# Fitting a nanobody to a PTS EIIB domain

How can a binder grip a surface that is greasy in some places, charged in others and nearly bare backbone at one edge? The site on this target, a PTS EIIB type-2 domain-containing protein from the Terrabacteria group, combines all three on its helices and loops.

Target sequence: MKIVAVTACAGGIAHSYMAAEAIKKSAKKAGDEAKVEIQGSMGLENRLKQSEIDEADMVLLVANIAVREIGRFKGKKIVEIDPGKFVADGDKSLLLAKEKGGFIPTNQ

Starting nanobody: QVQLQESGGGLVQAGGSLRLSCAASGNTSGIDVYGWYRQAPGKEREFVAGIANEEPDYADSVKGRFTISRDNAKNTVYLQMNSLKPEDTAVYYCAAVDHLRSELYWGQGTQVTVSS

A model of the two together, with the target as the first chain:
Amino acid sequence: MKIVAVTACAGGIAHSYMAAEAIKKSAKKAGDEAKVEIQGSMGLENRLKQSEIDEADMVLLVANIAVREIGRFKGKKIVEIDPGKFVADGDKSLLLAKEKGGFIPTNQ
Amino acid sequence: QVQLQESGGGLVQAGGSLRLSCAASGNTSGIDVYGWYRQAPGKEREFVAGIANEEPDYADSVKGRFTISRDNAKNTVYLQMNSLKPEDTAVYYCAAVDHLRSELYWGQGTQVTVSS
Repeated sequence: MKIVAVTACAGGIAHSYMAAEAIKKSAKKAGDEAKVEIQGSMGLENRLKQSEIDEADMVLLVANIAVREIGRFKGKKIVEIDPGKFVADGDKSLLLAKEKGGFIPTNQ
Repeated sequence: QVQLQESGGGLVQAGGSLRLSCAASGNTSGIDVYGWYRQAPGKEREFVAGIANEEPDYADSVKGRFTISRDNAKNTVYLQMNSLKPEDTAVYYCAAVDHLRSELYWGQGTQVTVSS
């Protein structure tokens, strides 16, 4: 799958970096492509291009605060997962995200 | 390829202090973010504190009481925990990101128990 993701965590950027790496690691393991934007108090890192958003199968929001510029994702399949869960178990969280997005069956 | 070893946990009375250490060994050249997470009995693992680009951040529940710091010469990150409360009781885990290798490393955890 082609996945675009945003991480945004309260209080600072280190938790957002942890979540971003967890997403990339689990996507690579699953054979997916993932591009991850990180939103912090100092701005956006790795800002997603609209072409990347338009081509993506799923928009994955891994955030516990409001995601900035969310209008970019209008019309996309958006799935939300807690950053703490993603950091704790990225593989399970990616499967949960795909299940919630309707890309794999809900079988458990 | 990277090992994280926590130390400094233990039993402490409410209002007391502990200092946790996390020593990183192995191929640490790609590590640019360290974090502390904790897991209380029956709860999910949660973020406590992190340090990236020498900038610390904290969960709201620990702001003003906990301080994260880093000693680059020793490849060690610290968590100074002051004014401890019983709700701080948990296993504390060190975590590190290696962006060059797309790796997220975890330590084995250290128990912190705060008695009333």

Numbering runs sequentially along each chain, not by an antibody scheme. All structures and binding effects here are computed predictions, not laboratory measurements.

Initially, binder Y37 hydrogen-bonds to target H15 and packs against target M18 and V87. The binder's CDR2 meets the target's G11–A14 stretch, while CDR3 lies along target M18, E21, A22 and K25.

Each variant is built on the reference, the best design so far, and its edits carry forward only if it outperforms that design.

## 1. G50→Y/S102→D

Binder G50, in CDR2, grazes target A14, and binder S102, in CDR3, grazes target E21 and K25. Introducing G50→Y/S102→D sharply lowers predicted affinity. No reliable pose emerges. A ring may not fit where glycine sat, or aspartate may repel target E21.

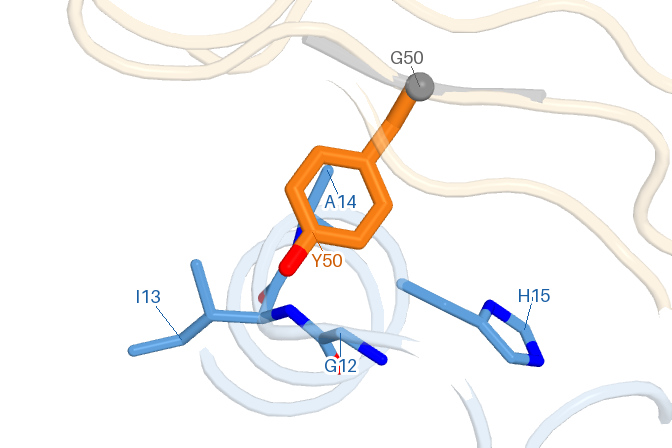
G50→Y overlaid on the earlier pose near target G12–H15, with the old side chain gray, the new one orange and target residues blue. In every panel, a dashed line is a polar contact in that particular model; a bond that most other predictions lack is treated as absent in the text.

## 2. D57→E

In CDR2, binder D57 rests on target G11 and G12 and hydrogen-bonds to the backbone of target I13 and A14. The D57→E change decreases computed affinity. Glutamate keeps the hydrogen bonds but loses the packing on target G11, so its extra length probably fits less snugly.

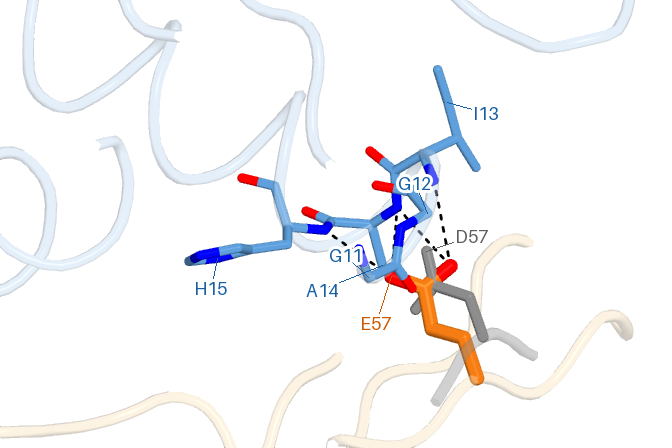
D57→E beside target G11–H15.

## 3. H99→I/L104→Y

In the binder's CDR3, H99 brushes target E21 and L104 packs against target A22. If H99→I/L104→Y is made, binding is likely to be poorer. Binder I99 reaches target Y17, and binder Y104 spreads over target M18, E21 and A22. These added contacts do not explain the decline.

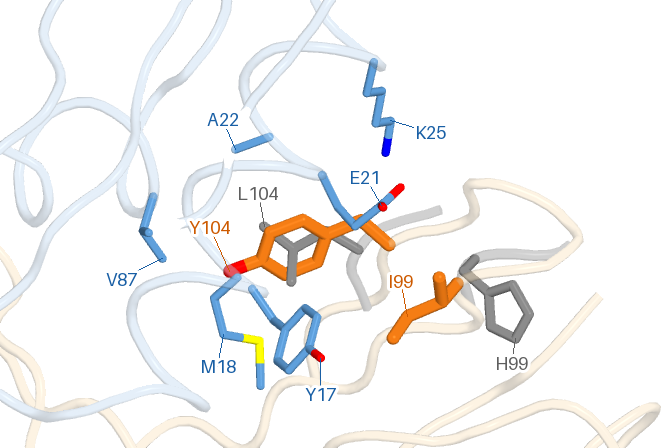
H99→I/L104→Y with target Y17, M18, E21 and A22.

## 4. G50→S/V97→I

Binder G50 lightly touches target A14, while binder V97, in CDR3, sits against target M18 and E21. The G50→S/V97→I variant is predicted to bind far less favorably than the reference. The complex cannot be placed with confidence. Both edits add only a little bulk, suggesting that at least one position has no room to spare.

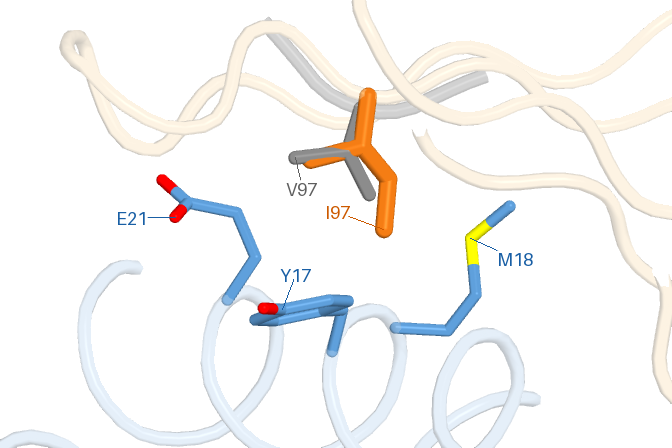
V97→I overlaid on the earlier pose near target Y17, M18 and E21.

## 5. D57→T

Binder D57 lies against the target's glycine loop and bonds to the backbone just beyond it. Introducing D57→T greatly lowers predicted affinity. No dependable pose remains. Threonine removes the carboxylate and branches at the beta carbon, a shape that may crowd the target backbone.

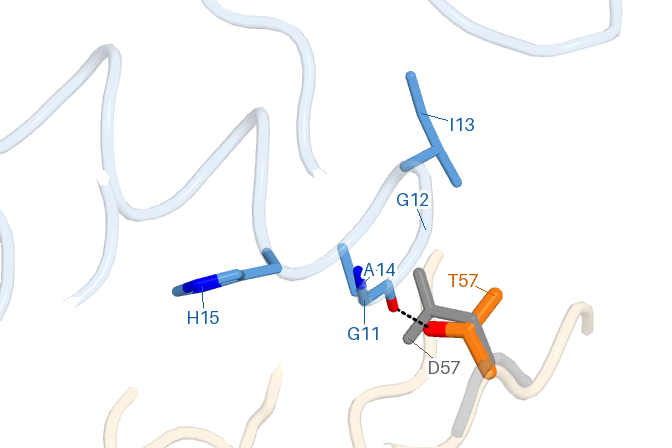
D57→T near target G11–H15.

## 6. H99→R

Binder H99 makes only glancing contact with target E21. The H99→R change increases computed affinity. Arginine packs against target Y17 and forms a salt bridge with target E45, probably because its long chain can lie along the ring and still deliver a positive charge. This variant becomes the reference.

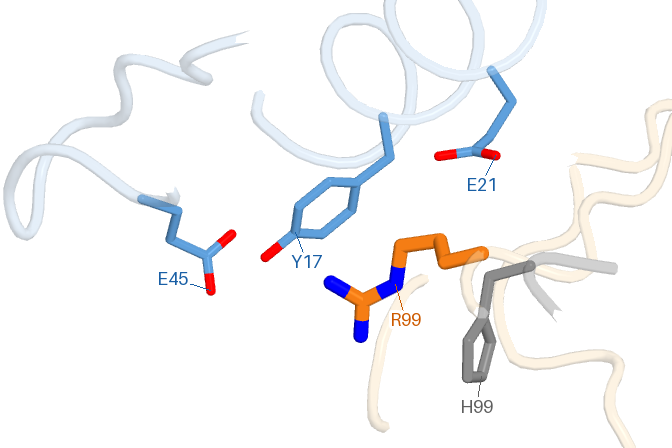
H99→R with target Y17, E21 and E45.

## 7. D57→S

In the new reference, binder D57 touches target G12 and bonds to the backbone of target I13 and A14. If D57→S is made, binding is likely to be comparable. Serine hydrogen-bonds to the backbone of target G11 instead. Charge therefore seems dispensable here, and threonine's problem was more likely its branch. The reference keeps D57.

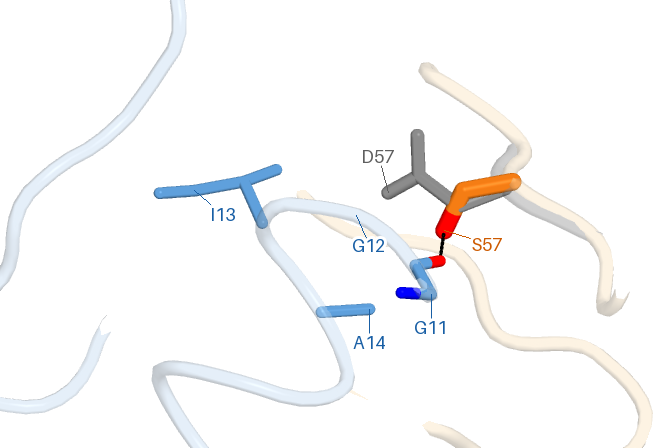
D57→S beside target G11–A14.

## 8. A52→L/D98→N

Binder A52, in CDR2, nestles against target A14 and Y17, while binder D98, in CDR3, skims target E21. In the modelled complex, the A52→L/D98→N variant is predicted to bind less favorably than the reference. Leucine trades target A14 for I13, asparagine stays peripheral, and binder R99 gains a hydrogen bond to target Y17. Leucine may be too large for alanine's niche, though the edits cannot be separated.

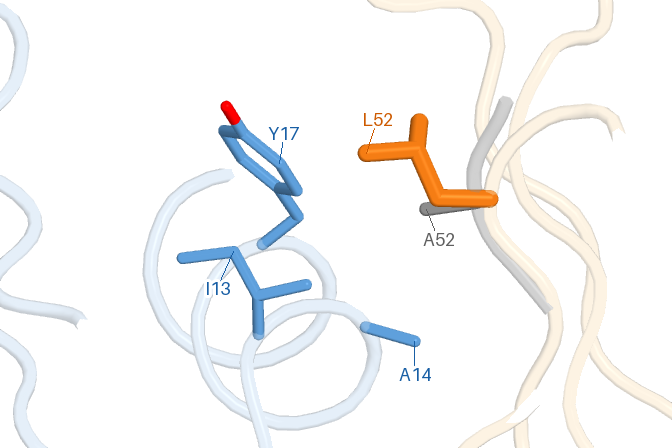
A52→L with target I13, A14 and Y17.

## 9. A95→T/V97→F

The binder's CDR3 residues A95 and V97 both press on target M18, with V97 also meeting target E21. Introducing A95→T/V97→F sharply lowers predicted affinity. The model finds no convincing arrangement. Enlarging both side chains plausibly overfills the space around the methionine.

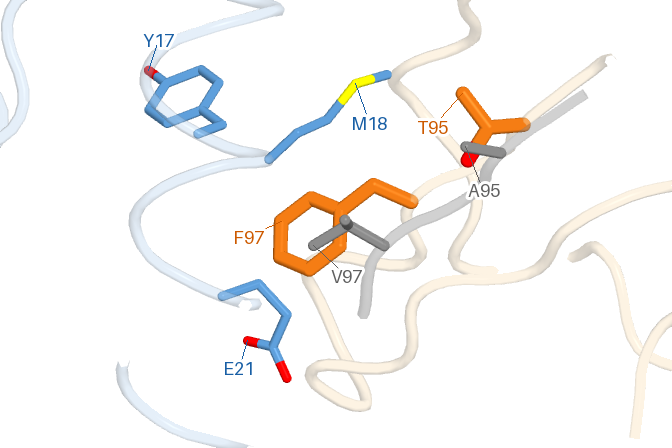
A95→T/V97→F near target Y17, M18 and E21.

## 10. D57→S/S102→T

Binder D57 contacts target G12 and the I13–A14 backbone, while binder S102 just reaches target E21 and K24. The D57→S/S102→T change increases computed affinity.

Binder S57 bonds to the backbone of target G11 and packs on target G12. Binder T102 lies against target K24 and K25 and makes a backbone hydrogen bond to target E21. The starting design's salt bridge from binder E103 to target K25 also returns. Since D57→S alone was neutral, threonine probably supplies the gain, perhaps by laying its methyl against the lysines' hydrocarbon stems. Both edits enter the reference.

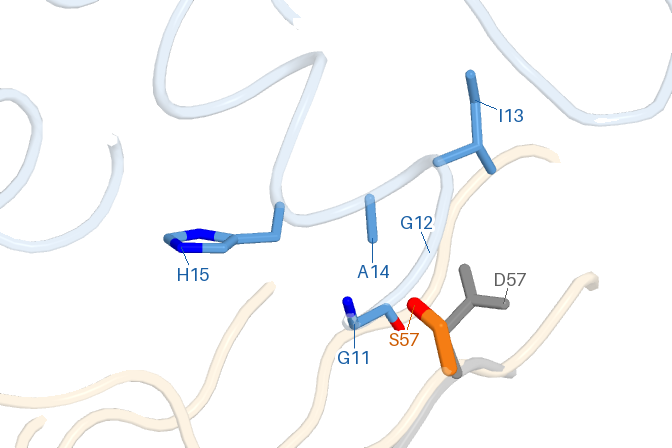
D57→S beside target G11–H15.

## 11. G50→L/S57→I

Binder G50 sits at the edge of target A14, and binder S57 engages target G11 and G12. If G50→L/S57→I is made, binding is likely to be much poorer. No trustworthy pose is found. Leucine may crowd the interface, while isoleucine branches like threonine and has no hydroxyl to offer the target backbone.

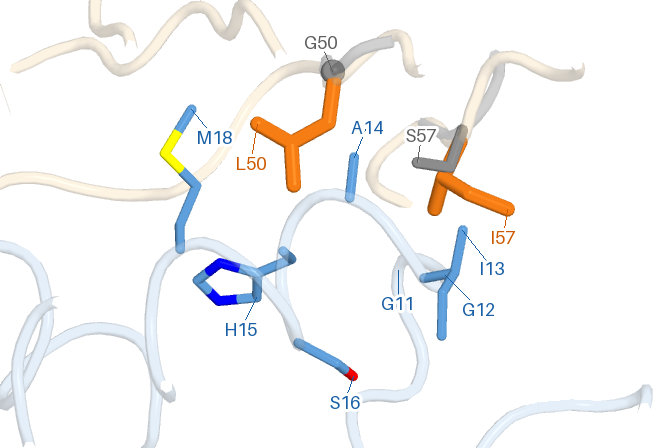
G50→L/S57→I overlaid on the earlier pose near target G11–S16 and M18.

## 12. V33→I/N53→F

Binder V33, in CDR1, packs against target A14, Y17 and M18, while binder N53, in CDR2, has no lasting target contact. The V33→I/N53→F variant is predicted to bind more favorably than the reference.

Both new side chains settle on target Y17. Covering that ring more fully may outweigh the loss of position 33's other contacts and of backbone hydrogen bonds from binder Y58 to target G11 and binder L104 to target K25. Neither edit can be credited alone, and both join the reference.

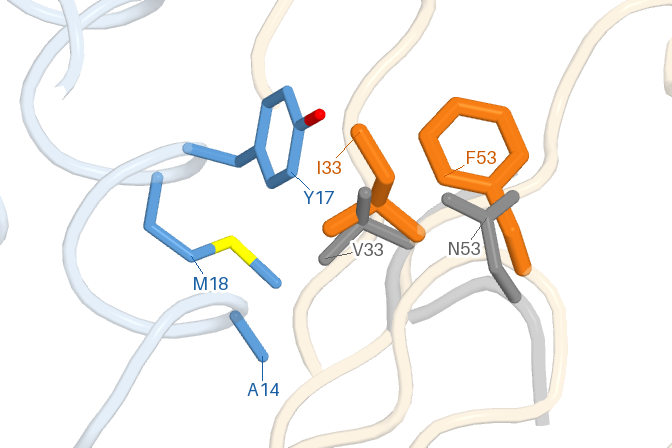
V33→I/N53→F with target A14, Y17 and M18.

## 13. I33→V/S57→E

Binder I33 leans on target Y17, and binder S57 holds the target's glycine loop. Introducing I33→V/S57→E greatly lowers predicted affinity. Valine regains target A14, and glutamate touches both glycines and bonds to the backbone of target I13, A14 and H15, while binder R99 leaves target E21. The contacts hardly explain so large a drop, although glutamate was also unfavorable in variant 2.

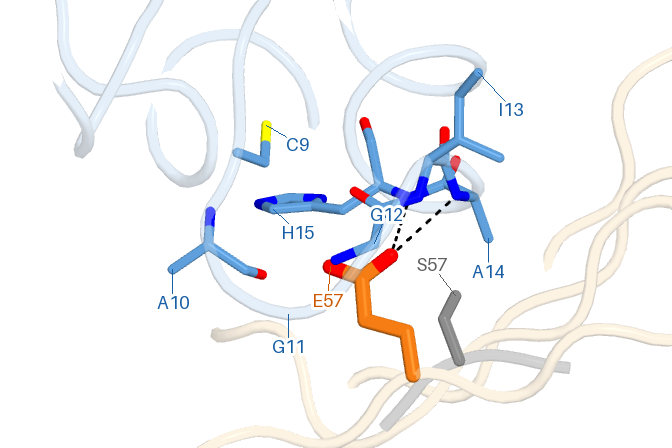
S57→E beside target C9–H15.

## 14. Y58→H/R99→I

Binder Y58, in CDR2, brushes target G11, while binder R99 packs on target Y17 and E21 and pairs with target E45. The Y58→H/R99→I change decreases computed affinity. Histidine remains marginal, and isoleucine retains only target Y17. Losing the salt bridge is the likeliest cause, even though binder L104 recovers its backbone bond to target K25.

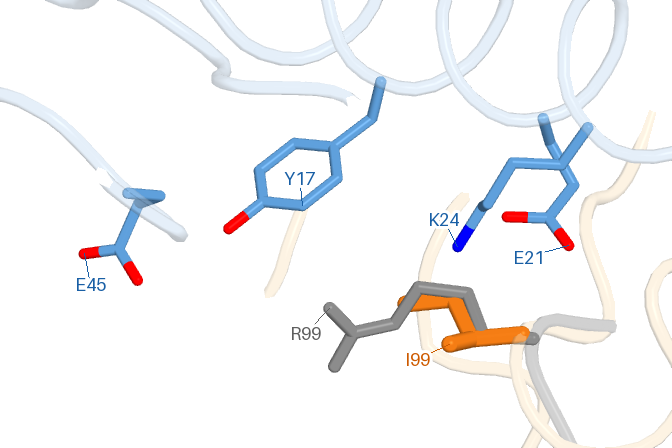
R99→I with target Y17, E21, K24 and E45.

## 15. D98→P/L104→I

Binder D98 skims target E21, and binder L104 now only grazes target M18, A22, K25 and V87. If D98→P/L104→I is made, binding is likely to be much poorer.

Proline makes no stable contact. Binder I104 packs on target E21 and A22, and binder I33 gains target A14. However, binder R99 slips off target Y17 and E21, and binder E103 loses its salt bridge to target K25. Such scattered losses suggest a reshaped CDR3, perhaps from proline's rigid backbone.

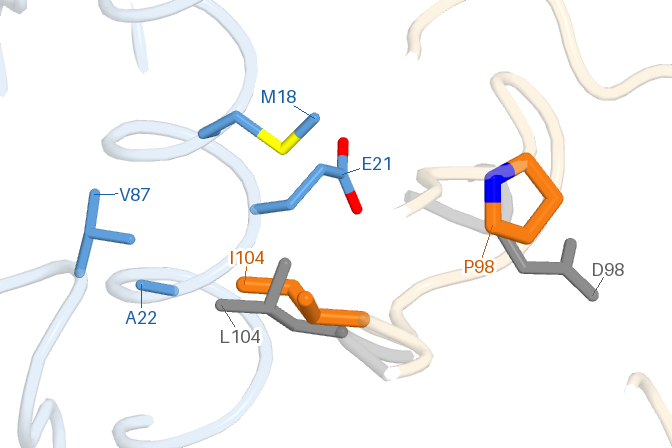
D98→P/L104→I with target M18, E21, A22 and V87.

## 16. F53→Y

Binder F53 rests against target Y17. In the modelled complex, the F53→Y variant is predicted to bind about as favorably as the reference. Tyrosine keeps the same packing, so its hydroxyl apparently adds little. Elsewhere, binder L104 regains its backbone bond to target K25, while binder R99 approaches the like-charged target K24. The reference keeps F53.

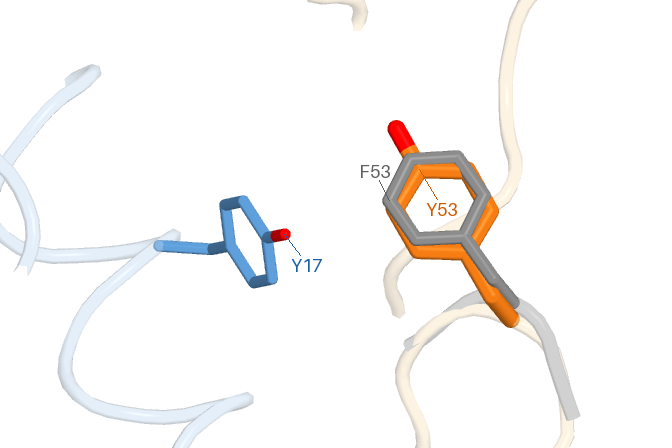
F53→Y against target Y17.

## 17. G35→R/V97→A

Binder G35, in CDR1, lightly touches target M18, and binder V97 packs against target M18 and E21. Introducing G35→R/V97→A sharply lowers predicted affinity. The pose becomes unreliable. Arginine may force a bulky charge against the methionine, while alanine may leave a gap.

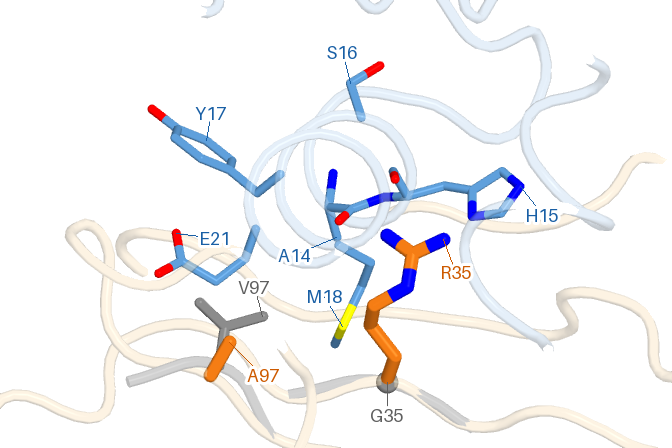
G35→R/V97→A overlaid on the earlier pose near target A14–M18 and E21.

## What this target wants from a binder

The best design is variant 12, which carries V33→I/N53→F/D57→S/H99→R/S102→T. It is predicted to bind far better than the start, with a confidently modelled interface.

Final sequence: QVQLQESGGGLVQAGGSLRLSCAASGNTSGIDIYGWYRQAPGKEREFVAGIAFEEPSYADSVKGRFTISRDNAKNTVYLQMNSLKPEDTAVYYCAAVDRLRTELYWGQGTQVTVSS

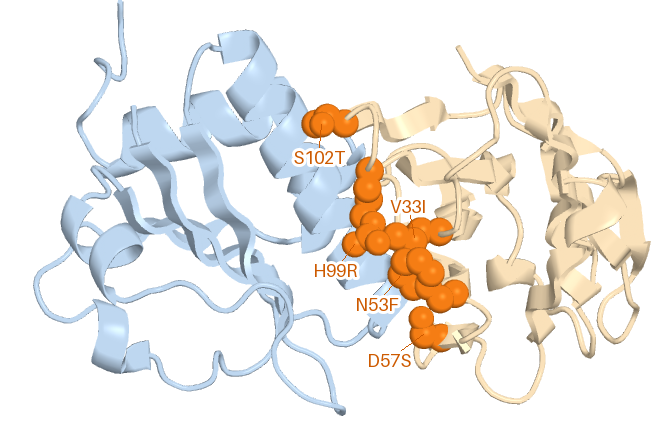
The final complex, with the target pale blue, the binder pale orange and side chains that differ from the start as orange spheres.

The predictions favor surrounding target Y17 with binder I33, a small A52 and an aromatic ring at 53. They favor arginine at binder position 99 to reach target E45, and T102 and E103 along target K24 and K25. Facing the target's glycine loop, binder position 57 does best with a short, unbranched hydrogen-bonding side chain, serine or aspartate.

Binder A95 and V97 cover target M18, while framework residues Y37, F47 and W106, never varied, cover target H15 and V87.

The predictions disfavor glutamate or beta branching at binder position 57. They also suggest leaving binder G35, G50, A52, A95, V97, D98 and L104 alone, although each was changed only in pairs. On this surface, additional contacts do not by themselves signal better predicted binding.